# Nanobody mutations against an Eclunavirus tape measure chaperone

The starting design is a nanobody (VHH) that sits against a largely helical surface of an Eclunavirus tape measure chaperone, or possibly one domain of it. All structures here are models, so read every effect on binding as a prediction, not a measurement.

Target sequence: MAKMKLTIKKRPNFNLKLELQMPDTDDLAVVNLTVEHRKAKELGALFNAPPEERLDDVTFFKEFVKGWDLEEEFNDENIREVIEWFPNIMVTFTYEYMKALTGQRVKN

Starting nanobody: DVQLQESGGGLVQAGGSLRLSCAASGSFLDFWFVGWWRQAPGKEREFVARILIGRYIDLADSVKGRFTISIDSAENTLALQMNRLKPEDTAVYYCFAEGLDEYWGQGTQVTVSS

This is the structural model for those sequences.
Amino acid sequence: MAKMKLTIKKRPNFNLKLELQMPDTDDLAVVNLTVEHRKAKELGALFNAPPEERLDDVTFFKEFVKGWDLEEEFNDENIREVIEWFPNIMVTFTYEYMKALTGQRVKN
Amino acid sequence: DVQLQESGGGLVQAGGSLRLSCAASGSFLDFWFVGWWRQAPGKEREFVARILIGRYIDLADSVKGRFTISIDSAENTLALQMNRLKPEDTAVYYCFAEGLDEYWGQGTQVTVSS
């Protein structure tokens, strides 16, 4: 990996590739998300919230994800459709995002 | 330093059930991922179940429909309910918690006789 000087300035959004298992094929479904680089304190406020304080899935997804490479427009309606059609996306996203932020993009 | 301690392992006949528990010296809700892995003799440690950010549950395909994972925040324990056990489920089961660091329990033996 190339090296860069550490800075406390806001980091740019980055690409997060998700590969989702499909029930009817051995092929993986691929989506590339544009995600925001969040600070640990911001994550702590959103993660492990008590049930009465939890954001719904669409709102929670949008806290981190700012775009995607799907043909459909990135909006609440389409995000809801994606989550309902592919419920494993939230598990996959959460796992890969946290691994990316910690420099550990290796599946457990 | 977080210490994890499993309990509830033992011998059970195929088709039976066991409930594993894991106690932690810190709150499970402070971790990003908490869960269970297992290792059979001569095999690599393999993923069983986890809870991500106290919210999303991820289960290995081999245990879907048979195992349930939960956190009891009042007792601060992580549980794995294992139903319809098969001989292939025989392994040492490890409690796991991950935040900035990874923590593992010592393991508890589960043996499923045919």
């Amino acid at each position: 990996m190339a090296k860069m000087k550490l800075t406390i300035k806001k980091r740019p959004n980055f690409n997060l590739k998700l590969e989702l298992q499909m029930p009817d094929t051995d092929d993986l479904a691929v989506v590339n998300l544009t995600v925001e680089h969040r600070k640990a304190k911001e994550l702590g406020a959103l993660f492990n919230a008590p049930p009465e304080e939890r954001l719904d899935d669409v709102t929670f997804f949008k806290e981190f994800v700012k775009g995607w490479d799907l043909e459909e427009e990135f909006n609440d309606e389409n995000i809801r459709e994606v989550i309902e059609w592919f419920p494993n996306i939230m598990v996959t996203f959460t796992y890969e995002y946290m691994k990316a932020l910690t420099g550990q993009r290796v599946k457990n | 330093d977080v210490q994890l301690q499993e309990s509830g392992g033992g011998l059970v006949q195929a088709g039976g059930s066991l409930r594993l528990s894991c106690a932690a010296s810190g709150s499970f809700l402070d971790f990003w991922f908490v869960g269970w892995w297992r290792q059979a003799p001569g095999k690599e440690r393999e993923f069983v179940a986890r809870i991500l950010i106290g919210r999303y549950i991820d289960l290995a395909d081999s245990v879907k429909g048979r195992f349930t994972i939960s956190i009891d925040s009042a007792e601060n324990t992580l549980a794995l309910q294992m139903n319809r056990l098969k001989p292939e489920d025989t392994a040492v089961y490890y409690c796991f918690a991950e935040g900035l660091d990874e923590y593992w329990g010592q393991g508890t033996q589960v043996t499923v006789s045919s």

Numbering runs sequentially along each chain, without an antibody scheme.

In CDR1, the backbones of L29 and F31 hydrogen-bond to target N48, while W32 and F33 together cover target Y95, M98, K99 and T102. CDR2 spreads over target F47, F60, M90, V91, T94 and Y95, with its R55 and Y56 making polar contacts to target D57. In CDR3, E98 forms a salt bridge with target K99.

Each variant is built from and compared with the incumbent, the best design so far.

## L29S, I53V and G54R

In the model, L29S, I53V and G54R together seem to enhance affinity. Binder position 29 gives up its backbone hydrogen bond to target N48. V53 keeps target F47 and T94 but loses F60. Glycine 54 offered backbone hydrogen bonds to target N48 and R54; the new arginine both bonds to and rests against N48. That fuller contact may help, though no mutation is isolated. All three carry forward.

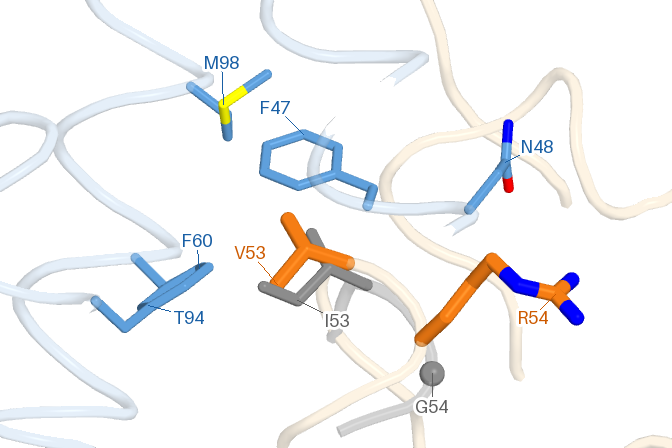
I53V and G54R near target F47, N48, F60 and T94, with old side chains gray, new ones orange and target residues blue. These views use one predicted model apiece and draw its polar contacts as dashes; the discussion ignores those that don't recur across predictions.

## S29R and R50K

Should S29R and R50K be adopted, the target is predicted to be held more weakly. Binder R29 restores a backbone hydrogen bond to target N48, but K50 only grazes Y95. Lysine lacks arginine's flat guanidinium group, which suits an aromatic neighbor; that loss may outweigh small contact gains elsewhere. The incumbent stays.

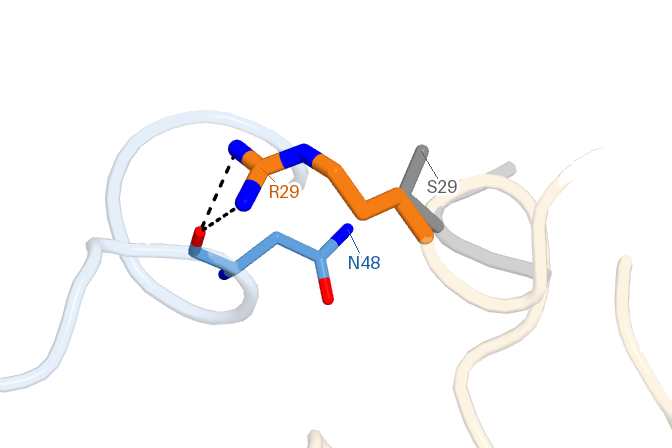
S29R beside target N48.

## V53F and R55L

Let's talk about V53F with R55L. The pair is predicted to hurt binding badly, and the model cannot place the variant reliably. Binder R55 had bonded to the backbone of target L55 and D56 and paired with D57, which a leucine side chain cannot do. Phenylalanine may also crowd the space by target F47 and T94. Neither is kept.

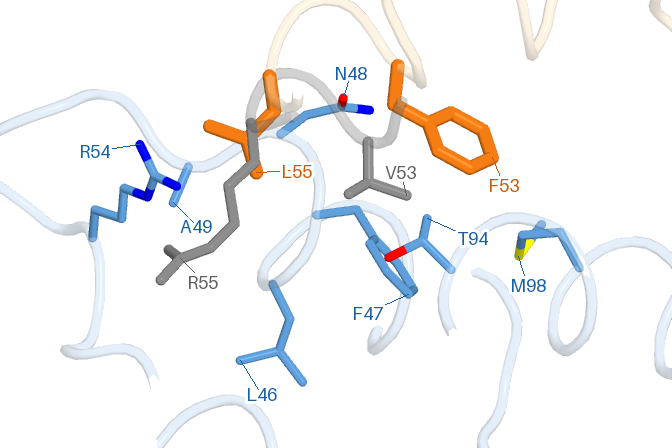
V53F and R55L near target F47, R54, T94 and M98.

## F31K, R54G and E98S

F31K, R54G and E98S seem to diminish predicted affinity sharply, leaving the pose uncertain. Binder F31 has no steady contact to lose. The other mutations remove the arginine against target N48 and the charge paired with target K99, and either could matter. The set is dropped.

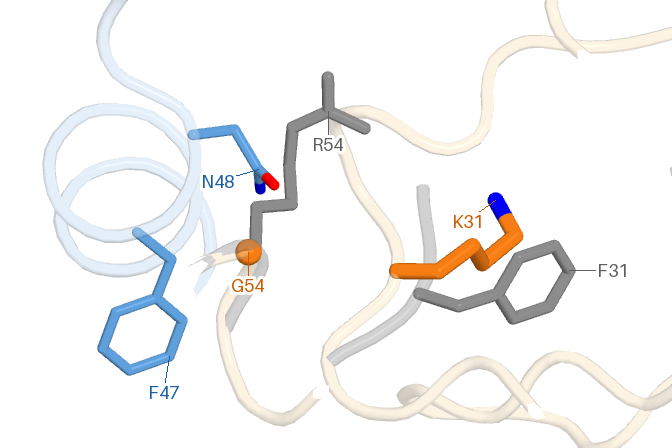
F31K and R54G near target F47 and N48.

## L52M and R54Y

Should L52M and R54Y be adopted, the modeled hold on the target will be far weaker. No dependable pose emerges. Flexible methionine may fit target T94 and Y95 less well than a branched side chain, and a rigid tyrosine may not reproduce arginine's contact with N48. Both are discarded.

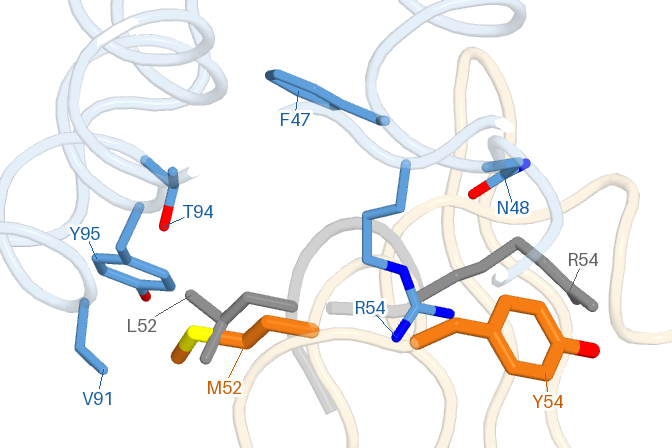
L52M and R54Y near target N48, T94 and Y95.

## Y56L

Let's talk about Y56L. Alone, it greatly hurts predicted binding and leaves the placement unresolved. Binder Y56 hydrogen-bonds to target D57 while lying against F60, M90 and T94. Leucine has neither hydroxyl nor ring, so hydrophobicity alone appears insufficient. Tyrosine stays.

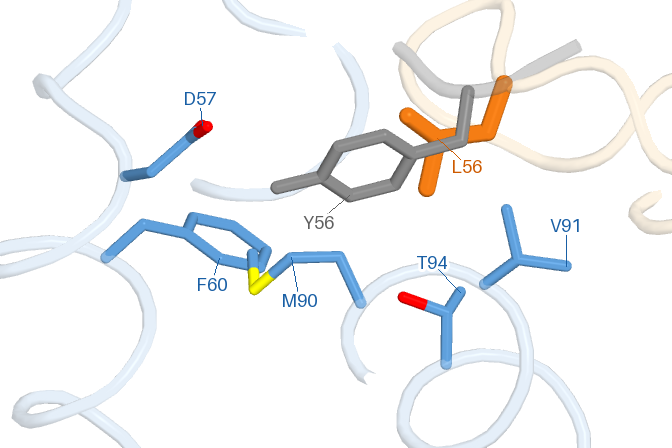
Y56L near target D57, F60, M90 and T94.

## W32N and G99R

By prediction, W32N and G99R seem to diminish affinity severely, with no trustworthy pose. Binder W32 had covered target F47, M98 and T102, a surface probably too broad for small, polar asparagine. Arginine also adds bulk where G99 just brushed T102. The incumbent is unchanged.

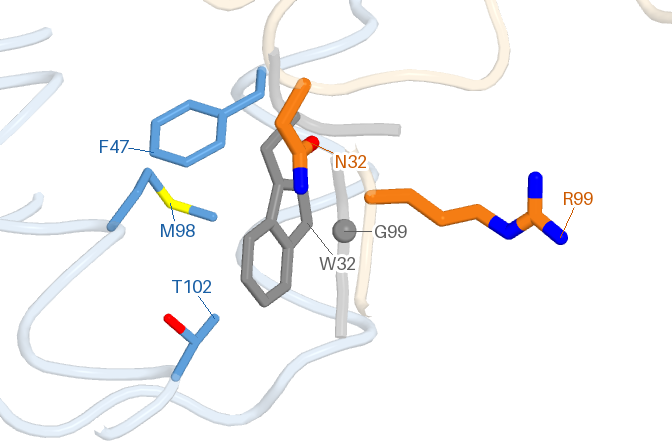
W32N and G99R near target F47, M98 and T102.

## V53S, R54G and D58A

Should V53S, R54G and D58A be adopted, the target is expected to be held much more weakly. The model settles on no arrangement. All three shrink binder side chains that met the target: V53 at F47 and T94, R54 at N48, and D58 at V91. The starting design docked with glycine 54, so that mutation may not be the whole explanation. None carries forward.

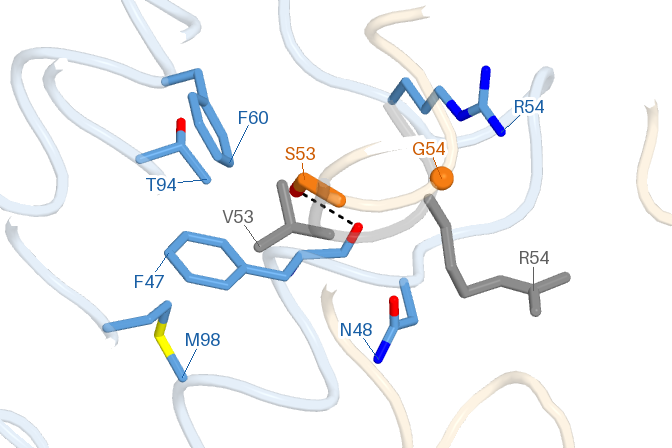
V53S and R54G near target F47, N48 and T94.

## R50K and R55F

Let's talk about R50K with R55F. Predicted binding suffers heavily, and the pose becomes unreliable. Phenylalanine could in principle lie against target F60, as binder R55 did, but cannot pair with D57. Lysine 50 made poor contact with target Y95 earlier, so both may contribute. The arginines stay.

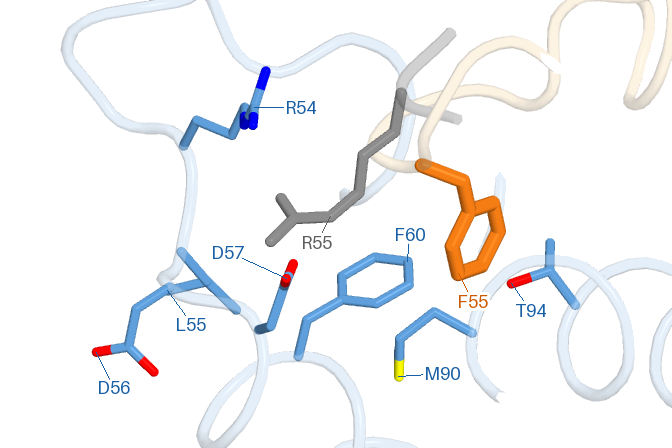
R55F, with the variant laid onto the earlier design's pose, near target L55, D56, D57 and F60.

## Y56K

Y56K seems to cut modeled affinity drastically, and the nanobody has no clear placement. Lysine might be expected to pair with target D57, but its slender chain probably cannot replace a ring against F60, M90 and T94. It is not kept.

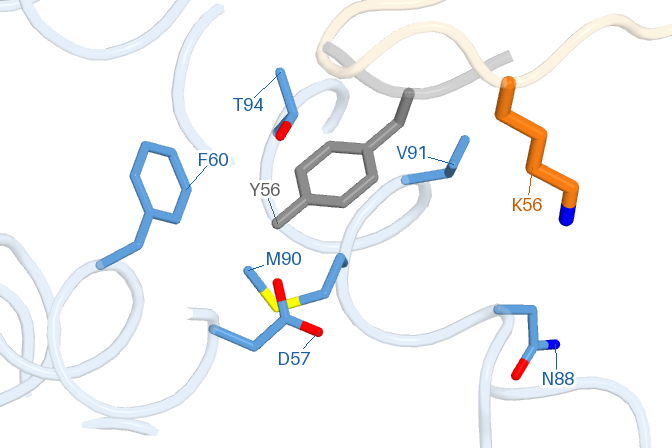
Y56K near target D57, F60, M90 and T94.

## S29T, Y56N and D58N

Should S29T, Y56N and D58N be adopted, the predicted grip will be far looser, with the pose in doubt. The mutations at binder 29 and 58, by target N48 and V91, are conservative. Y56N is the likelier cause, since asparagine can hydrogen-bond but lacks tyrosine's reach and surface. The incumbent stands.

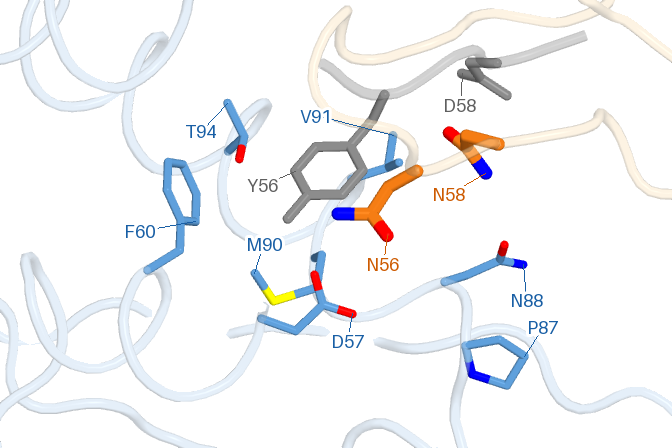
Y56N and D58N near target D57, F60, M90 and V91.

## R54N, Y56F and E98A

Let's talk about R54N, Y56F and E98A. Together they greatly hurt computed binding, and no convincing pose remains. Phenylalanine keeps the ring but cannot hydrogen-bond to target D57. The binder also loses its arginine at target N48 and glutamate at K99, so the hydroxyl's own value is unresolved. All are dropped.

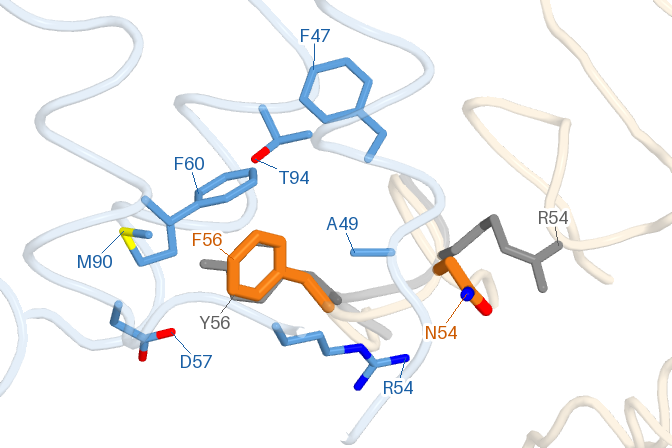
R54N and Y56F near target F47, D57, F60 and M90.

## F33L

F33L seems to enhance predicted affinity. Binder F33 touched target Y95, M98 and K99, whereas leucine touches only Y95. Neighboring W32 shifts from target F47 and T102 onto Y95 and K99, keeping M98. The smaller side chain may let the tryptophan seat better. This variant becomes the incumbent.

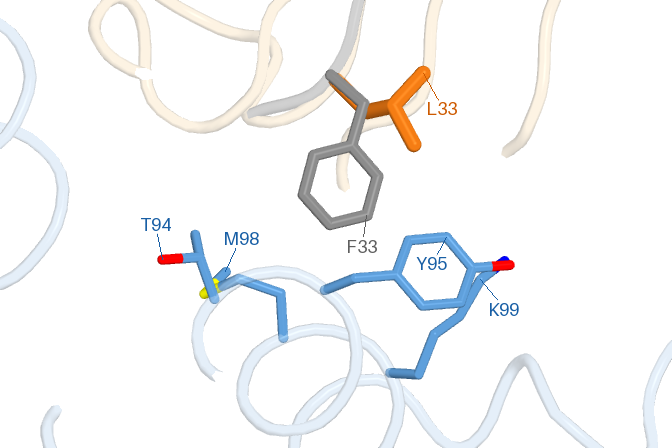
F33L near target Y95, M98 and K99.

## R50I, V53A and Y56W

Should R50I, V53A and Y56W be adopted, the target is predicted to be held far more weakly. Binder I50 loses target Y95, and A53 keeps F47 but loses F60 and T94. W56 lies against target F60, M90 and V91 without the hydrogen bond to D57, while binder R55 leaves F60. These losses plausibly add up. The incumbent stays.

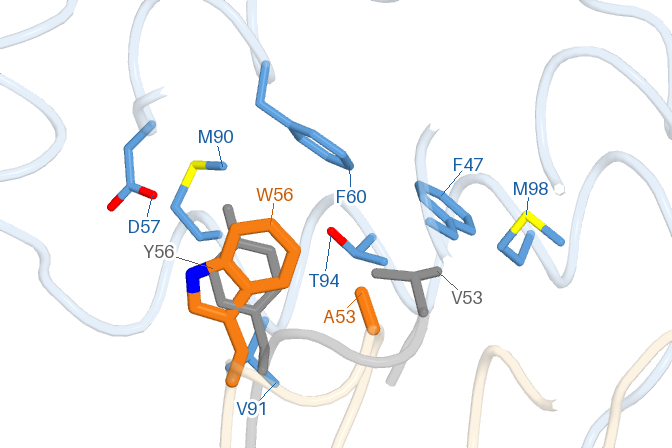
V53A and Y56W near target F47, D57, F60 and V91.

## L52I and L100T

Let's talk about L52I with L100T. The pair helps predicted binding. Binder I52 keeps leucine's contacts with target T94 and Y95, while position 100 loses a backbone hydrogen bond to Q104. Binder Y56 now also reaches target V91 and T94, perhaps reflecting a better-seated CDR2, though neither mutation can be credited alone. Both carry forward.

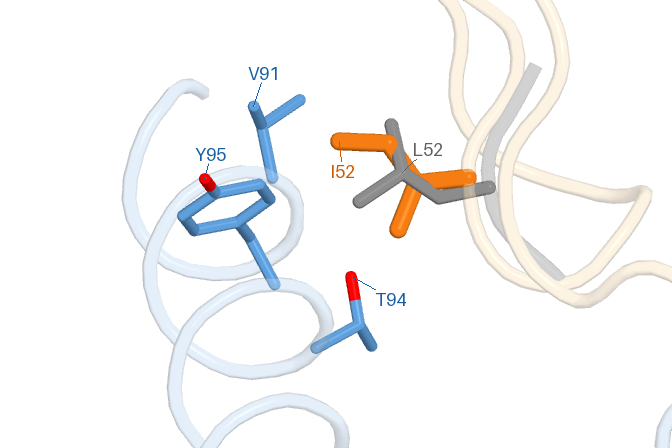
L52I near target V91, T94 and Y95.

## W32F and Y56G

W32F and Y56G seem to reduce computed affinity steeply, leaving no credible pose. Phenylalanine offers target Y95, M98 and K99 less surface than tryptophan. Glycine removes the entire side chain spanning target D57, F60, M90, V91 and T94, probably the greater loss. Neither is kept.

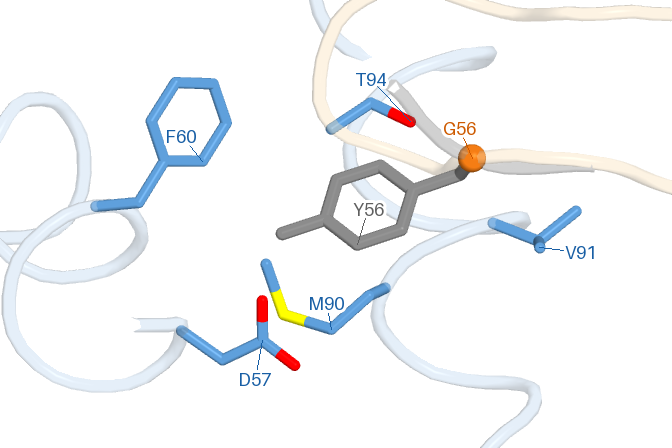
Y56G, with the variant laid onto the earlier design's pose, near target D57, F60, M90, V91 and T94.

## The final design

The best design carries L29S, F33L, L52I, I53V, G54R and L100T. It is predicted to bind far better than the start, and its interface is modeled with confidence.

Final nanobody: DVQLQESGGGLVQAGGSLRLSCAASGSFSDFWLVGWWRQAPGKEREFVARIIVRRYIDLADSVKGRFTISIDSAENTLALQMNRLKPEDTAVYYCFAEGTDEYWGQGTQVTVSS

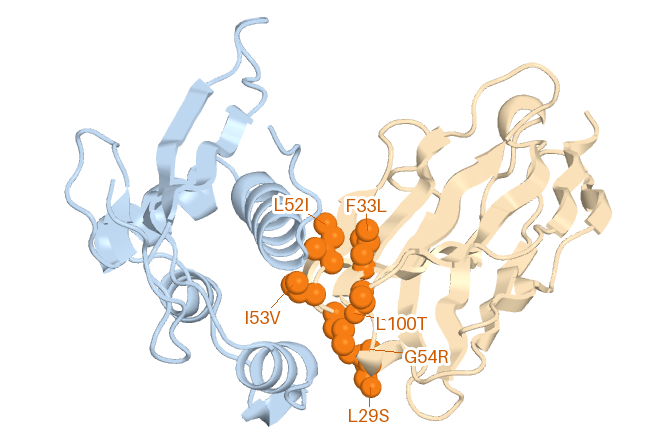
The whole final complex, with the target pale blue, the binder pale orange and side chains that differ from the start as orange spheres.

## What this target wants

The predictions favor a CDR2 that combines close nonpolar contact with polar anchors. The clearest case is tyrosine at binder 56, bonding to target D57 and covering F60, M90, V91 and T94. Every variant replacing it fares far worse, including the single mutations to leucine and lysine.

Evidence for the other CDR2 positions comes from combined mutations. It favors arginine at binder 55 for target D57 and the adjacent backbone, at 54 for N48 and F47, and at 50 for Y95. Moderate, branched side chains suit binder 52 and 53, against target F47, T94 and Y95.

In CDR1, the models favor tryptophan at 32 over target Y95, M98 and K99, with leucine rather than phenylalanine beside it at 33. In CDR3, E98 and E102 form salt bridges with target K99.

The predictions argue against removing the polar partners of target D57, N48 and K99, shrinking binder 32, or making 53 very small or very bulky. They also suggest that fit matters more than keeping every contact, since each improved variant gives some up.